# A helical minibinder and its interface with an epoxide hydrolase domain

The starting design is a 70-residue minibinder that lays its first and third helices against a limonene-1,2-epoxide hydrolase domain-containing protein from Mycobacteriales. Nothing here has been measured: the structures and all effects on binding are computed.

Target: MMTNEERIVRHILEMWGPGVEGVKESFRRYGTDDLVWWNSGRGALTGLDECLKGLDELFDVLEIATVDCPIRTLLATSGRVVVERSDNLYRADGTVIAEIPVMGVLEFDANKVTTWRDYCDDWISKLELGQSVVSAPTAAETRHGVSE

Starting design: SYSETLRRFLRVALRLLRSQAASGGSPPSPADRADMAELARLRRLLFADDVTDAERDRATFLFELFGIPV

Modelled complex:
């Protein structure tokens, strides 16, 4: 017998398919007003409204059109779900932006998500943003970048 | 708006990162230098004294996610 928490998490990930509006609707439907959304190696967004704004900005900048989140493993206890999945991100033309293995922990109160912690590898930052190219500008690059 | 400024910053930063990755460490082009100057201007707006704590935290979160120094 599937728990309510498991049904909710499966429905959330299904709602992401159409893209950012589906993700935002899943947060509105199942998240608390003070939802904390945290990603490994990063700070947290606190508050549903800030999460929704962050989602808009992220999807817009990365040009993410659609999402597919196949689940590998899901374990549910009272008030908590651990979900191992891939977040597969696609452009409008169907090409792959990234396929991100994610281990997520969702915490619930009264069938609403209060905390969502996603643990994933930093390799996506290197693939999309060139972390090593920009993270520590040299004295020469700093001089050229500040030639104001 | 703050959100428009933030999106502009992130788009310019991503363009610069892609350009620098493609150049293999060559000195910045004139276009890259223009992008660097625009990023400096936008950063000053995003972290001005009059932005809200929530706006500052959101910008910080996205900078860290994109691997951009805060």
């Amino acid at each position: 017998m599937m728990t309510n928490e498991e049904r909710i998490v499966r429905h959330i990930l299904e709602m992401w398919g159409p893209g950012v509006e589906g993700v935002k609707e899943s947060f509105r439907r199942y998240g608390t007003d003070d939802l904390v959304w945290w990603n490994s190696g990063r700070g947290a967004l606190t508050g549903l409204d800030e999460c929704l704004k962050g989602l808009d900005e992220l999807f817009d900048v990365l040009e993410i059109a659609t999402v597919d989140c196949p689940i590998r493993t899901l374990l549910a206890t009272s008030g908590r779900v651990v979900v191992e999945r891939s977040d597969n991100l696609y452009r409008a033309d169907g090409t792959v932006i990234a396929e991100i293995p994610v281990m997520g922990v969702l915490e619930f109160d009264a069938n609403k998500v209060t905390t969502w912690r996603d643990y994933c590898d930093d390799w996506i930052s290197k693939l999309e943003l060139g972390q090593s190219v920009v993270s520590a500008p040299t004295a020469a690059e700093t001089r050229h970048g500040v030639s104001e | 708006s703050y959100s428009e400024t933030l999106r502009r910053f992130l788009r310019v930063a991503l363009r610069l990162l892609r350009s620098q990755a493609a150049s293999g460490g060559s000195p910045p082009s004139p276009a890259d230098r223009a992008d660097m100057a625009e990023l400096a201007r936008l950063r000053r707006l995003l972290f001005a004294d009059d932005v809200t704590d929530a706006e500052r935290d959101r910008a910080t979160f996205l900078f860290e996610l994109f691997g951009i120094p805060v």

Binder helix 1 runs along an acidic target helix, with S3, L6 and R7 meeting the target's E57, and R11 forming salt bridges to its D60 and E63. On binder helix 3, R58 pairs with target E50 and E57, F61 lies on target strand residues, and F66 rests against a hydrophobic patch formed by target L58, V61 and L62.

Each trial makes a mutation in the template, the best binder so far, and is compared with it.

## The contact faces of helices 1 and 3

Trial 1 makes the mutation L6Y, and the binder's predicted hold on the target is much looser. On helix 1, L6 sits against target E57. With tyrosine there, the binder cannot be placed reliably, so the new contacts are unknown. The larger ring may not fit between the helices.

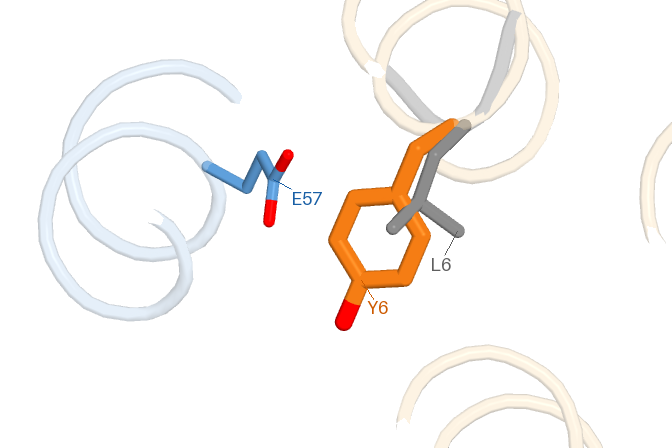
L6Y overlaid on the template's pose near target E57, with the old side chain in gray, the new one in orange and target residues in blue. These views use one predicted model apiece and draw its polar contacts as dashes; a bond that most other predictions lack is treated as absent in the text.

In trial 2, the expected effect of L65D on affinity is strongly detrimental. L65, on helix 3, only grazes target L58, and the variant yields no trustworthy pose. Burying a carboxylate means stripping away its water, which could be costly even at the edge of a hydrophobic patch.

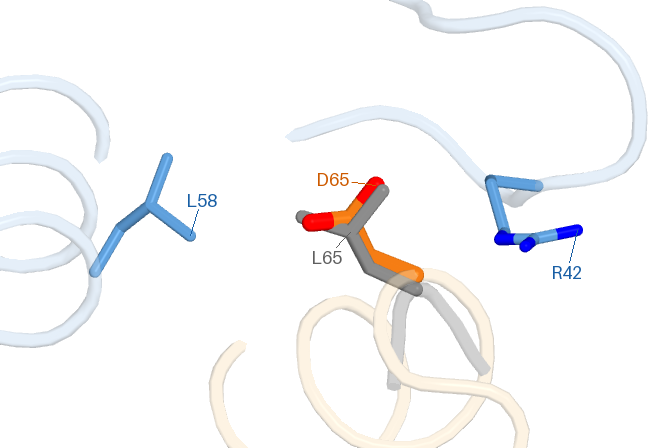
L65D overlaid on the template's pose, with target R42 and L58.

## Along helix 1

In trial 3, R7N appears detrimental to predicted binding. The binder's arginine stretches across target E57, D60 and V61, whereas asparagine only hydrogen bonds to D60. The binder shifts, bringing its F61 against target W37 and its E64 against target R42. These additions apparently fail to make up for the lost reach and charge.

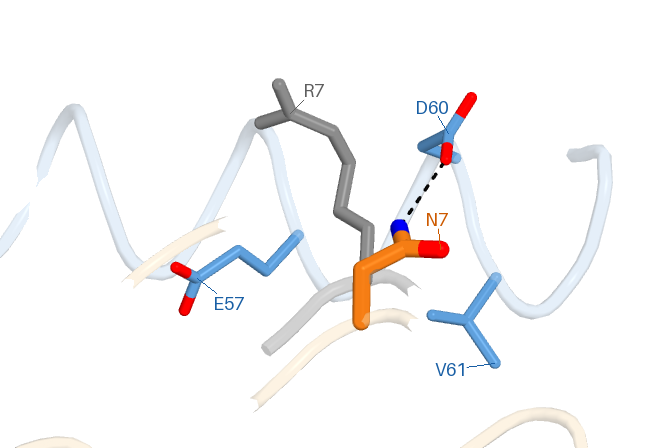
R7N beside target E57, D60 and V61.

Under Q20R, in trial 4, computed affinity goes down sharply. Neither glutamine nor arginine keeps a lasting contact with the target from this helix 1 position. The binder moves, its E64 meeting target R42 and its R58 leaving target G54, but the contacts do not explain so large a drop.

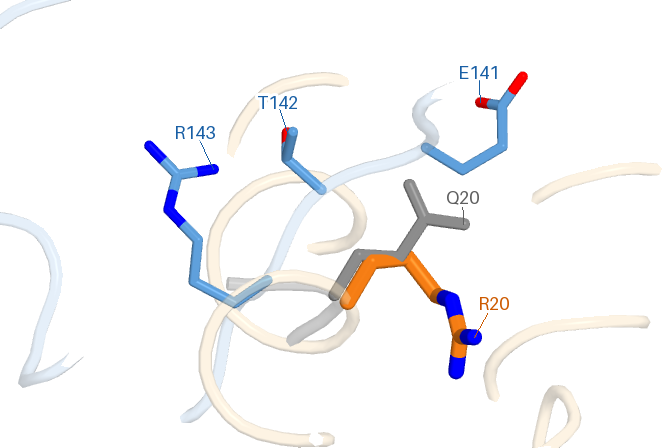
Q20R, with the template overlaid on the variant's pose, near target E141, T142 and R143.

As a variant of the template, R7K in trial 5 is predicted to be a stronger binder. Lysine preserves the packing against target E57, D60 and V61 and adds a salt bridge to D60. The pose adjusts: binder L17 reaches target S125, binder E64 meets target R42, and binder L6 leaves target E57. Lysine may position its charge better than arginine does, while offering the long hydrocarbon stem that asparagine lacks. R7K is carried forward into the template.

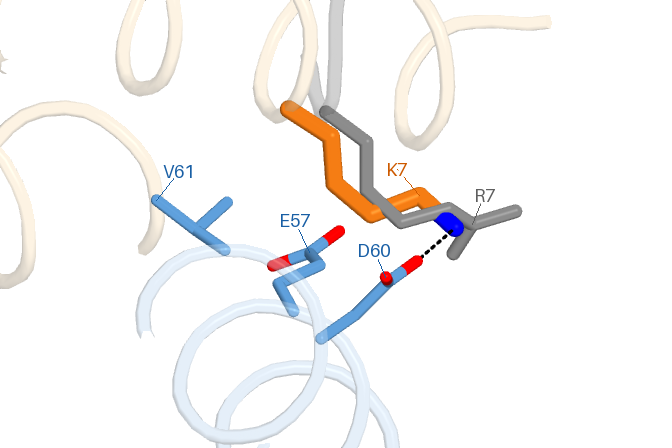
R7K beside target E57, D60 and V61.

## The hydrophobic patch and its acidic neighbours

Trial 6 introduces F66Y, and the modelled hold on the target is far looser. In the template, F66 nestles against target L58, V61, L62 and I124. Tyrosine keeps all of these but V61, and as the binder shifts, its L17 parts from target S125. The added hydroxyl probably suits these nonpolar surroundings poorly.

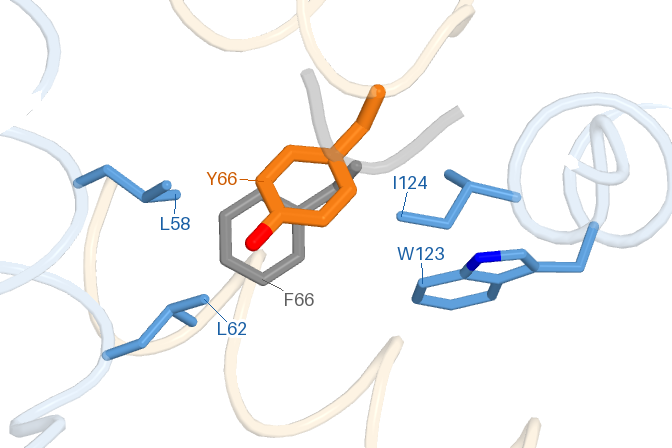
F66Y, with the template overlaid on the variant's pose, among target L58, L62, W123 and I124.

In trial 7, the predicted effect of R58D on affinity is severely detrimental. Binder R58 lies along target L45, K53, G54 and E57 and makes salt bridges to E50 and E57, despite the positive K53 nearby. Aspartate merely brushes K53. In the shifted pose, binder S3 and K7 lose target E57 and binder L17 loses target S125, while binder R18 finds target L127 and binder F61 finds target E50 and K53. The arginine seems to hold the binder in register, a job for which aspartate has neither the length nor the charge.

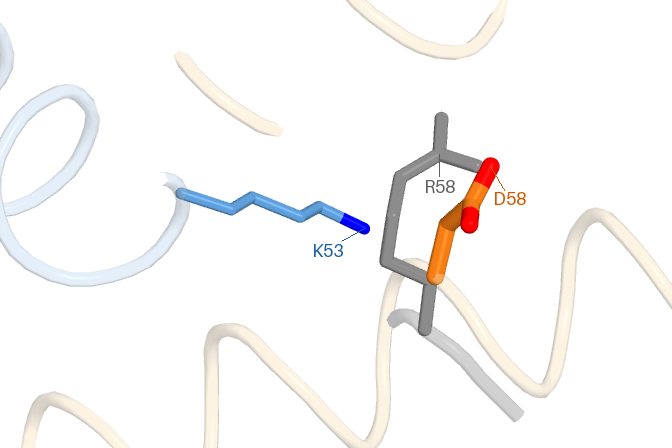
R58D, with the template overlaid on the variant's pose, near target K53.

K7E, in trial 8, appears highly detrimental to computed binding. Glutamate still leans on target E57 and V61, but the salt bridge is gone and a negative charge now sits near target E57 and D60. Binder R11 gains a hydrogen bond to the backbone of target D60, while binder L17 and E64 lose target S125 and R42, respectively. Repulsion is the likely cause, consistent with both positive residues outperforming neutral asparagine here.

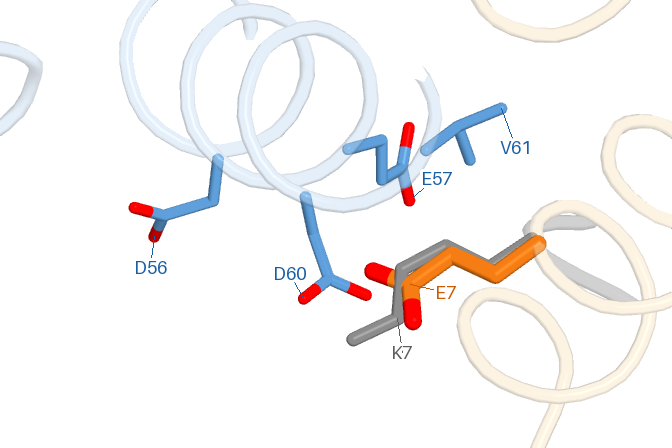
K7E beside target D56, E57, D60 and V61.

Under R11Y, in trial 9, expected affinity falls steeply. The template's R11 forms a salt bridge with target D60 and touches target V61. No dependable arrangement emerges for the variant. Presumably a rigid, neutral ring cannot stand in for a flexible positive side chain on this acidic surface.

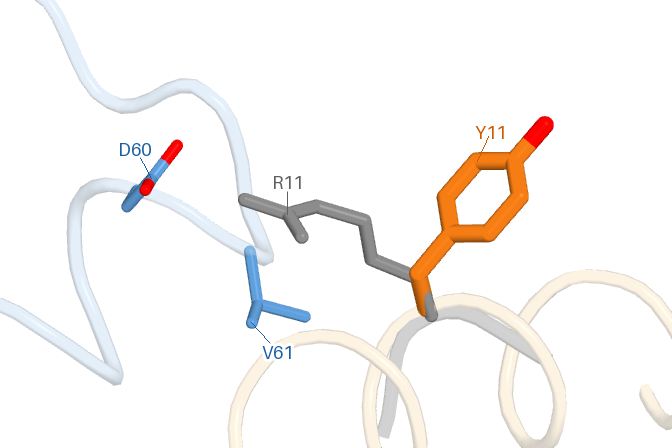
R11Y overlaid on the template's pose, with target D60 and V61.

The F66R variant of trial 10 is modelled as a much weaker binder. Arginine gives up the ring's packing against target L58, V61, L62 and I124, and only skims target D122 and S125. Binder L17 also loses target S125. Together with F66Y, this suggests that the patch prefers a wholly nonpolar partner.

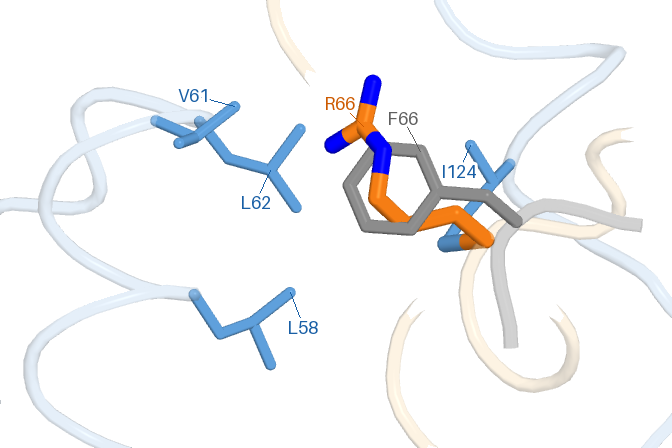
F66R, with the template overlaid on the variant's pose, near target L58, V61, L62 and I124.

## Where the target's strands meet its helix

Trial 11 makes the change F61I, and the predicted grip is much looser. On helix 3, F61 covers target strand residues N39, G43, A44 and L45. Isoleucine instead meets target L45, E50 and K53, with the binder docked differently. Glycine and alanine leave a shallow surface, which a broad, flat ring probably covers better than a branched chain can.

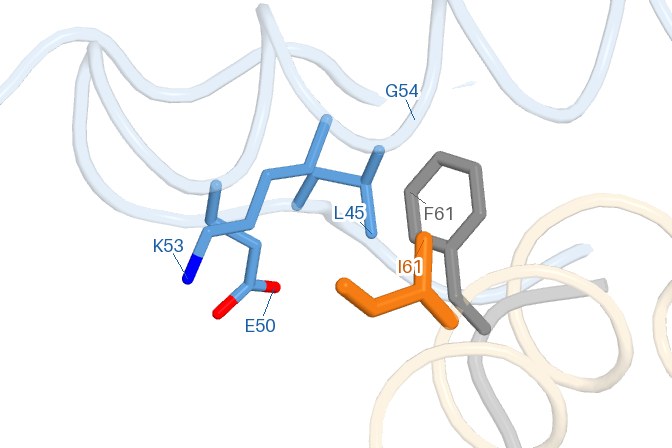
F61I, with the template overlaid on the variant's pose, near target L45, E50, K53 and G54.

In trial 12, the computed effect of L62N on affinity is detrimental. The binder's L62 rests against target E57, which asparagine hardly reaches. Glutamate has a nonpolar stem beneath its charge, and leucine may be the better partner for it.

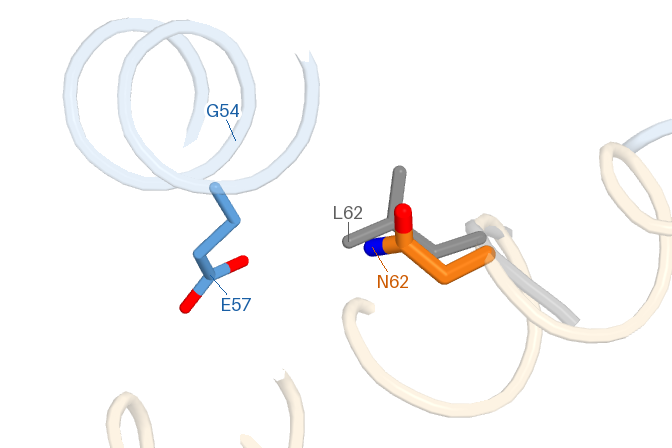
Binder mutation L62N beside target G54 and E57.

In trial 13, E64R appears very detrimental to predicted binding. The template's E64 lies against target R42, hydrogen bonds to it through the binder's backbone, and also hydrogen bonds to the backbone of target G43. Arginine instead forms a salt bridge with target E50 in a different binding arrangement. Reversing the charge beside target R42 may disfavor the original pose, and the new ion pair does not appear to compensate.

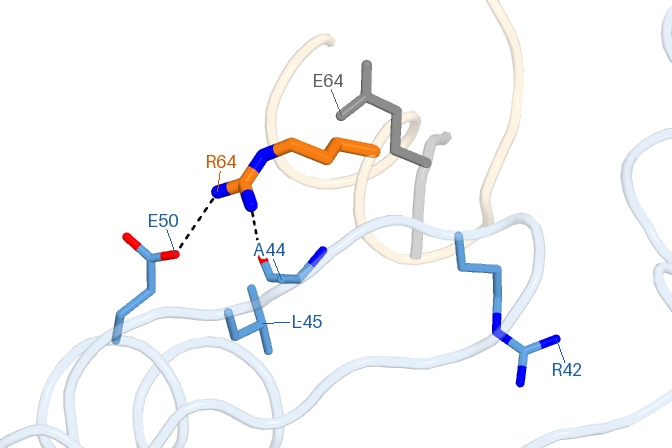
E64R, with the template overlaid on the variant's pose, near target R42, A44, L45 and E50.

## Helix 2 and the contact face of helix 3

Under A31E, in trial 14, predicted affinity goes up. Position 31 is on binder helix 2, where neither alanine nor glutamate consistently touches the target, so the contacts do not explain the gain. An indirect effect on the binder's fold or overall charge is possible. A31E joins R7K in the template.

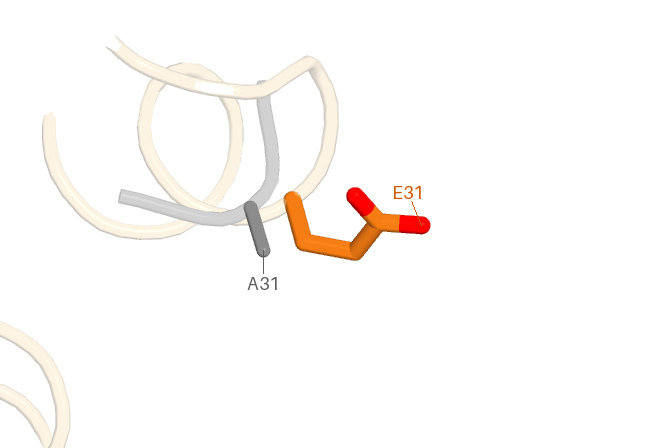
A31E, with no target residue near enough to be drawn.

As a variant of this template, F61H in trial 15 is expected to be a far weaker binder. Histidine retains target L45 but loses N39, G43 and A44, and binder R58 slips off target G54. Taken with F61I, this suggests that neither a ring nor hydrophobicity suffices alone: phenylalanine supplies both.

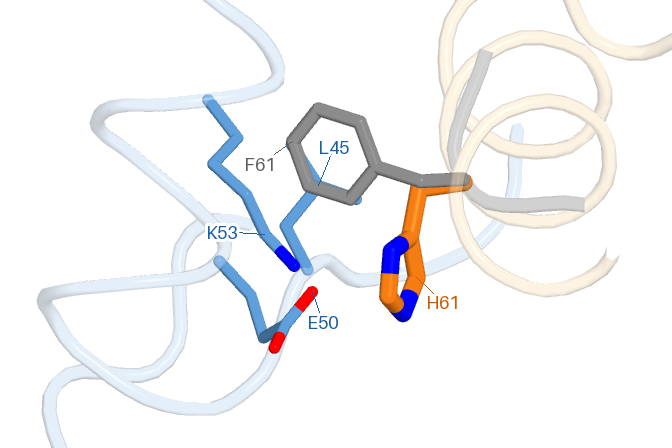
F61H, with the template overlaid on the variant's pose, near target L45, E50 and K53.

Trial 16 introduces L62V in the binder, and the computed hold is far looser. Valine touches target E57, as leucine does, and adds target V61, but the binder adopts another pose. Like asparagine, valine is smaller than leucine and less at home in a helix, which may explain why both fall short.

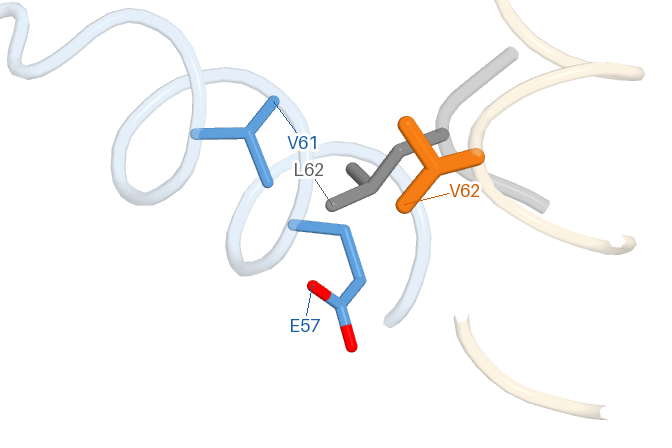
Binder mutation L62V, with the template overlaid on the variant's pose, near target E57 and V61.

## The interface as a whole

The best design is R7K+A31E. It is predicted to bind far better than the starting design, and its interface is modelled with confidence.

Final design: SYSETLKRFLRVALRLLRSQAASGGSPPSPEDRADMAELARLRRLLFADDVTDAERDRATFLFELFGIPV

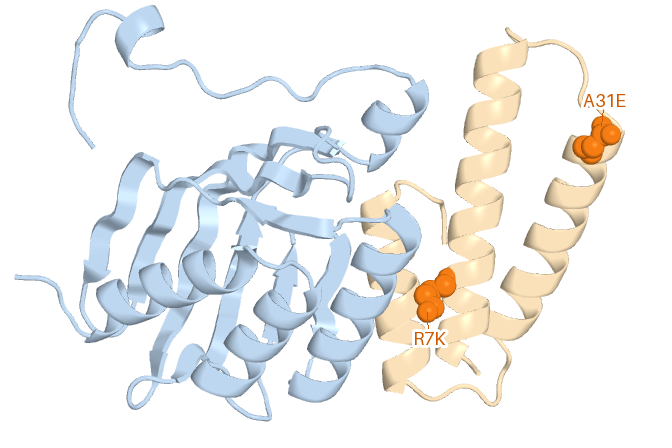
The final complex, with the target in pale blue, the binder in pale orange and the side chains of R7K+A31E as orange spheres.

The predictions favor long, positive side chains facing the target's acidic helix: binder K7 and R11 at target D60, and binder R58 between target E50 and E57. They favor phenylalanine at binder position 61, over the strands, and at 66, on the hydrophobic patch. Around these, the binder fares best with leucine at 6, 62 and 65, and with glutamate at 64 beside target R42. Away from direct contact, binder Q20 and E31 are preferred for reasons that remain unclear. Binder L14, L17 and R18 meet target E128 in the final complex, but no trial tests their contribution.

The predictions argue against acidic side chains facing the acidic helix, polar groups on the hydrophobic patch, a positive charge beside target R42, extra bulk at binder position 6, and smaller side chains at binder positions 61 and 62.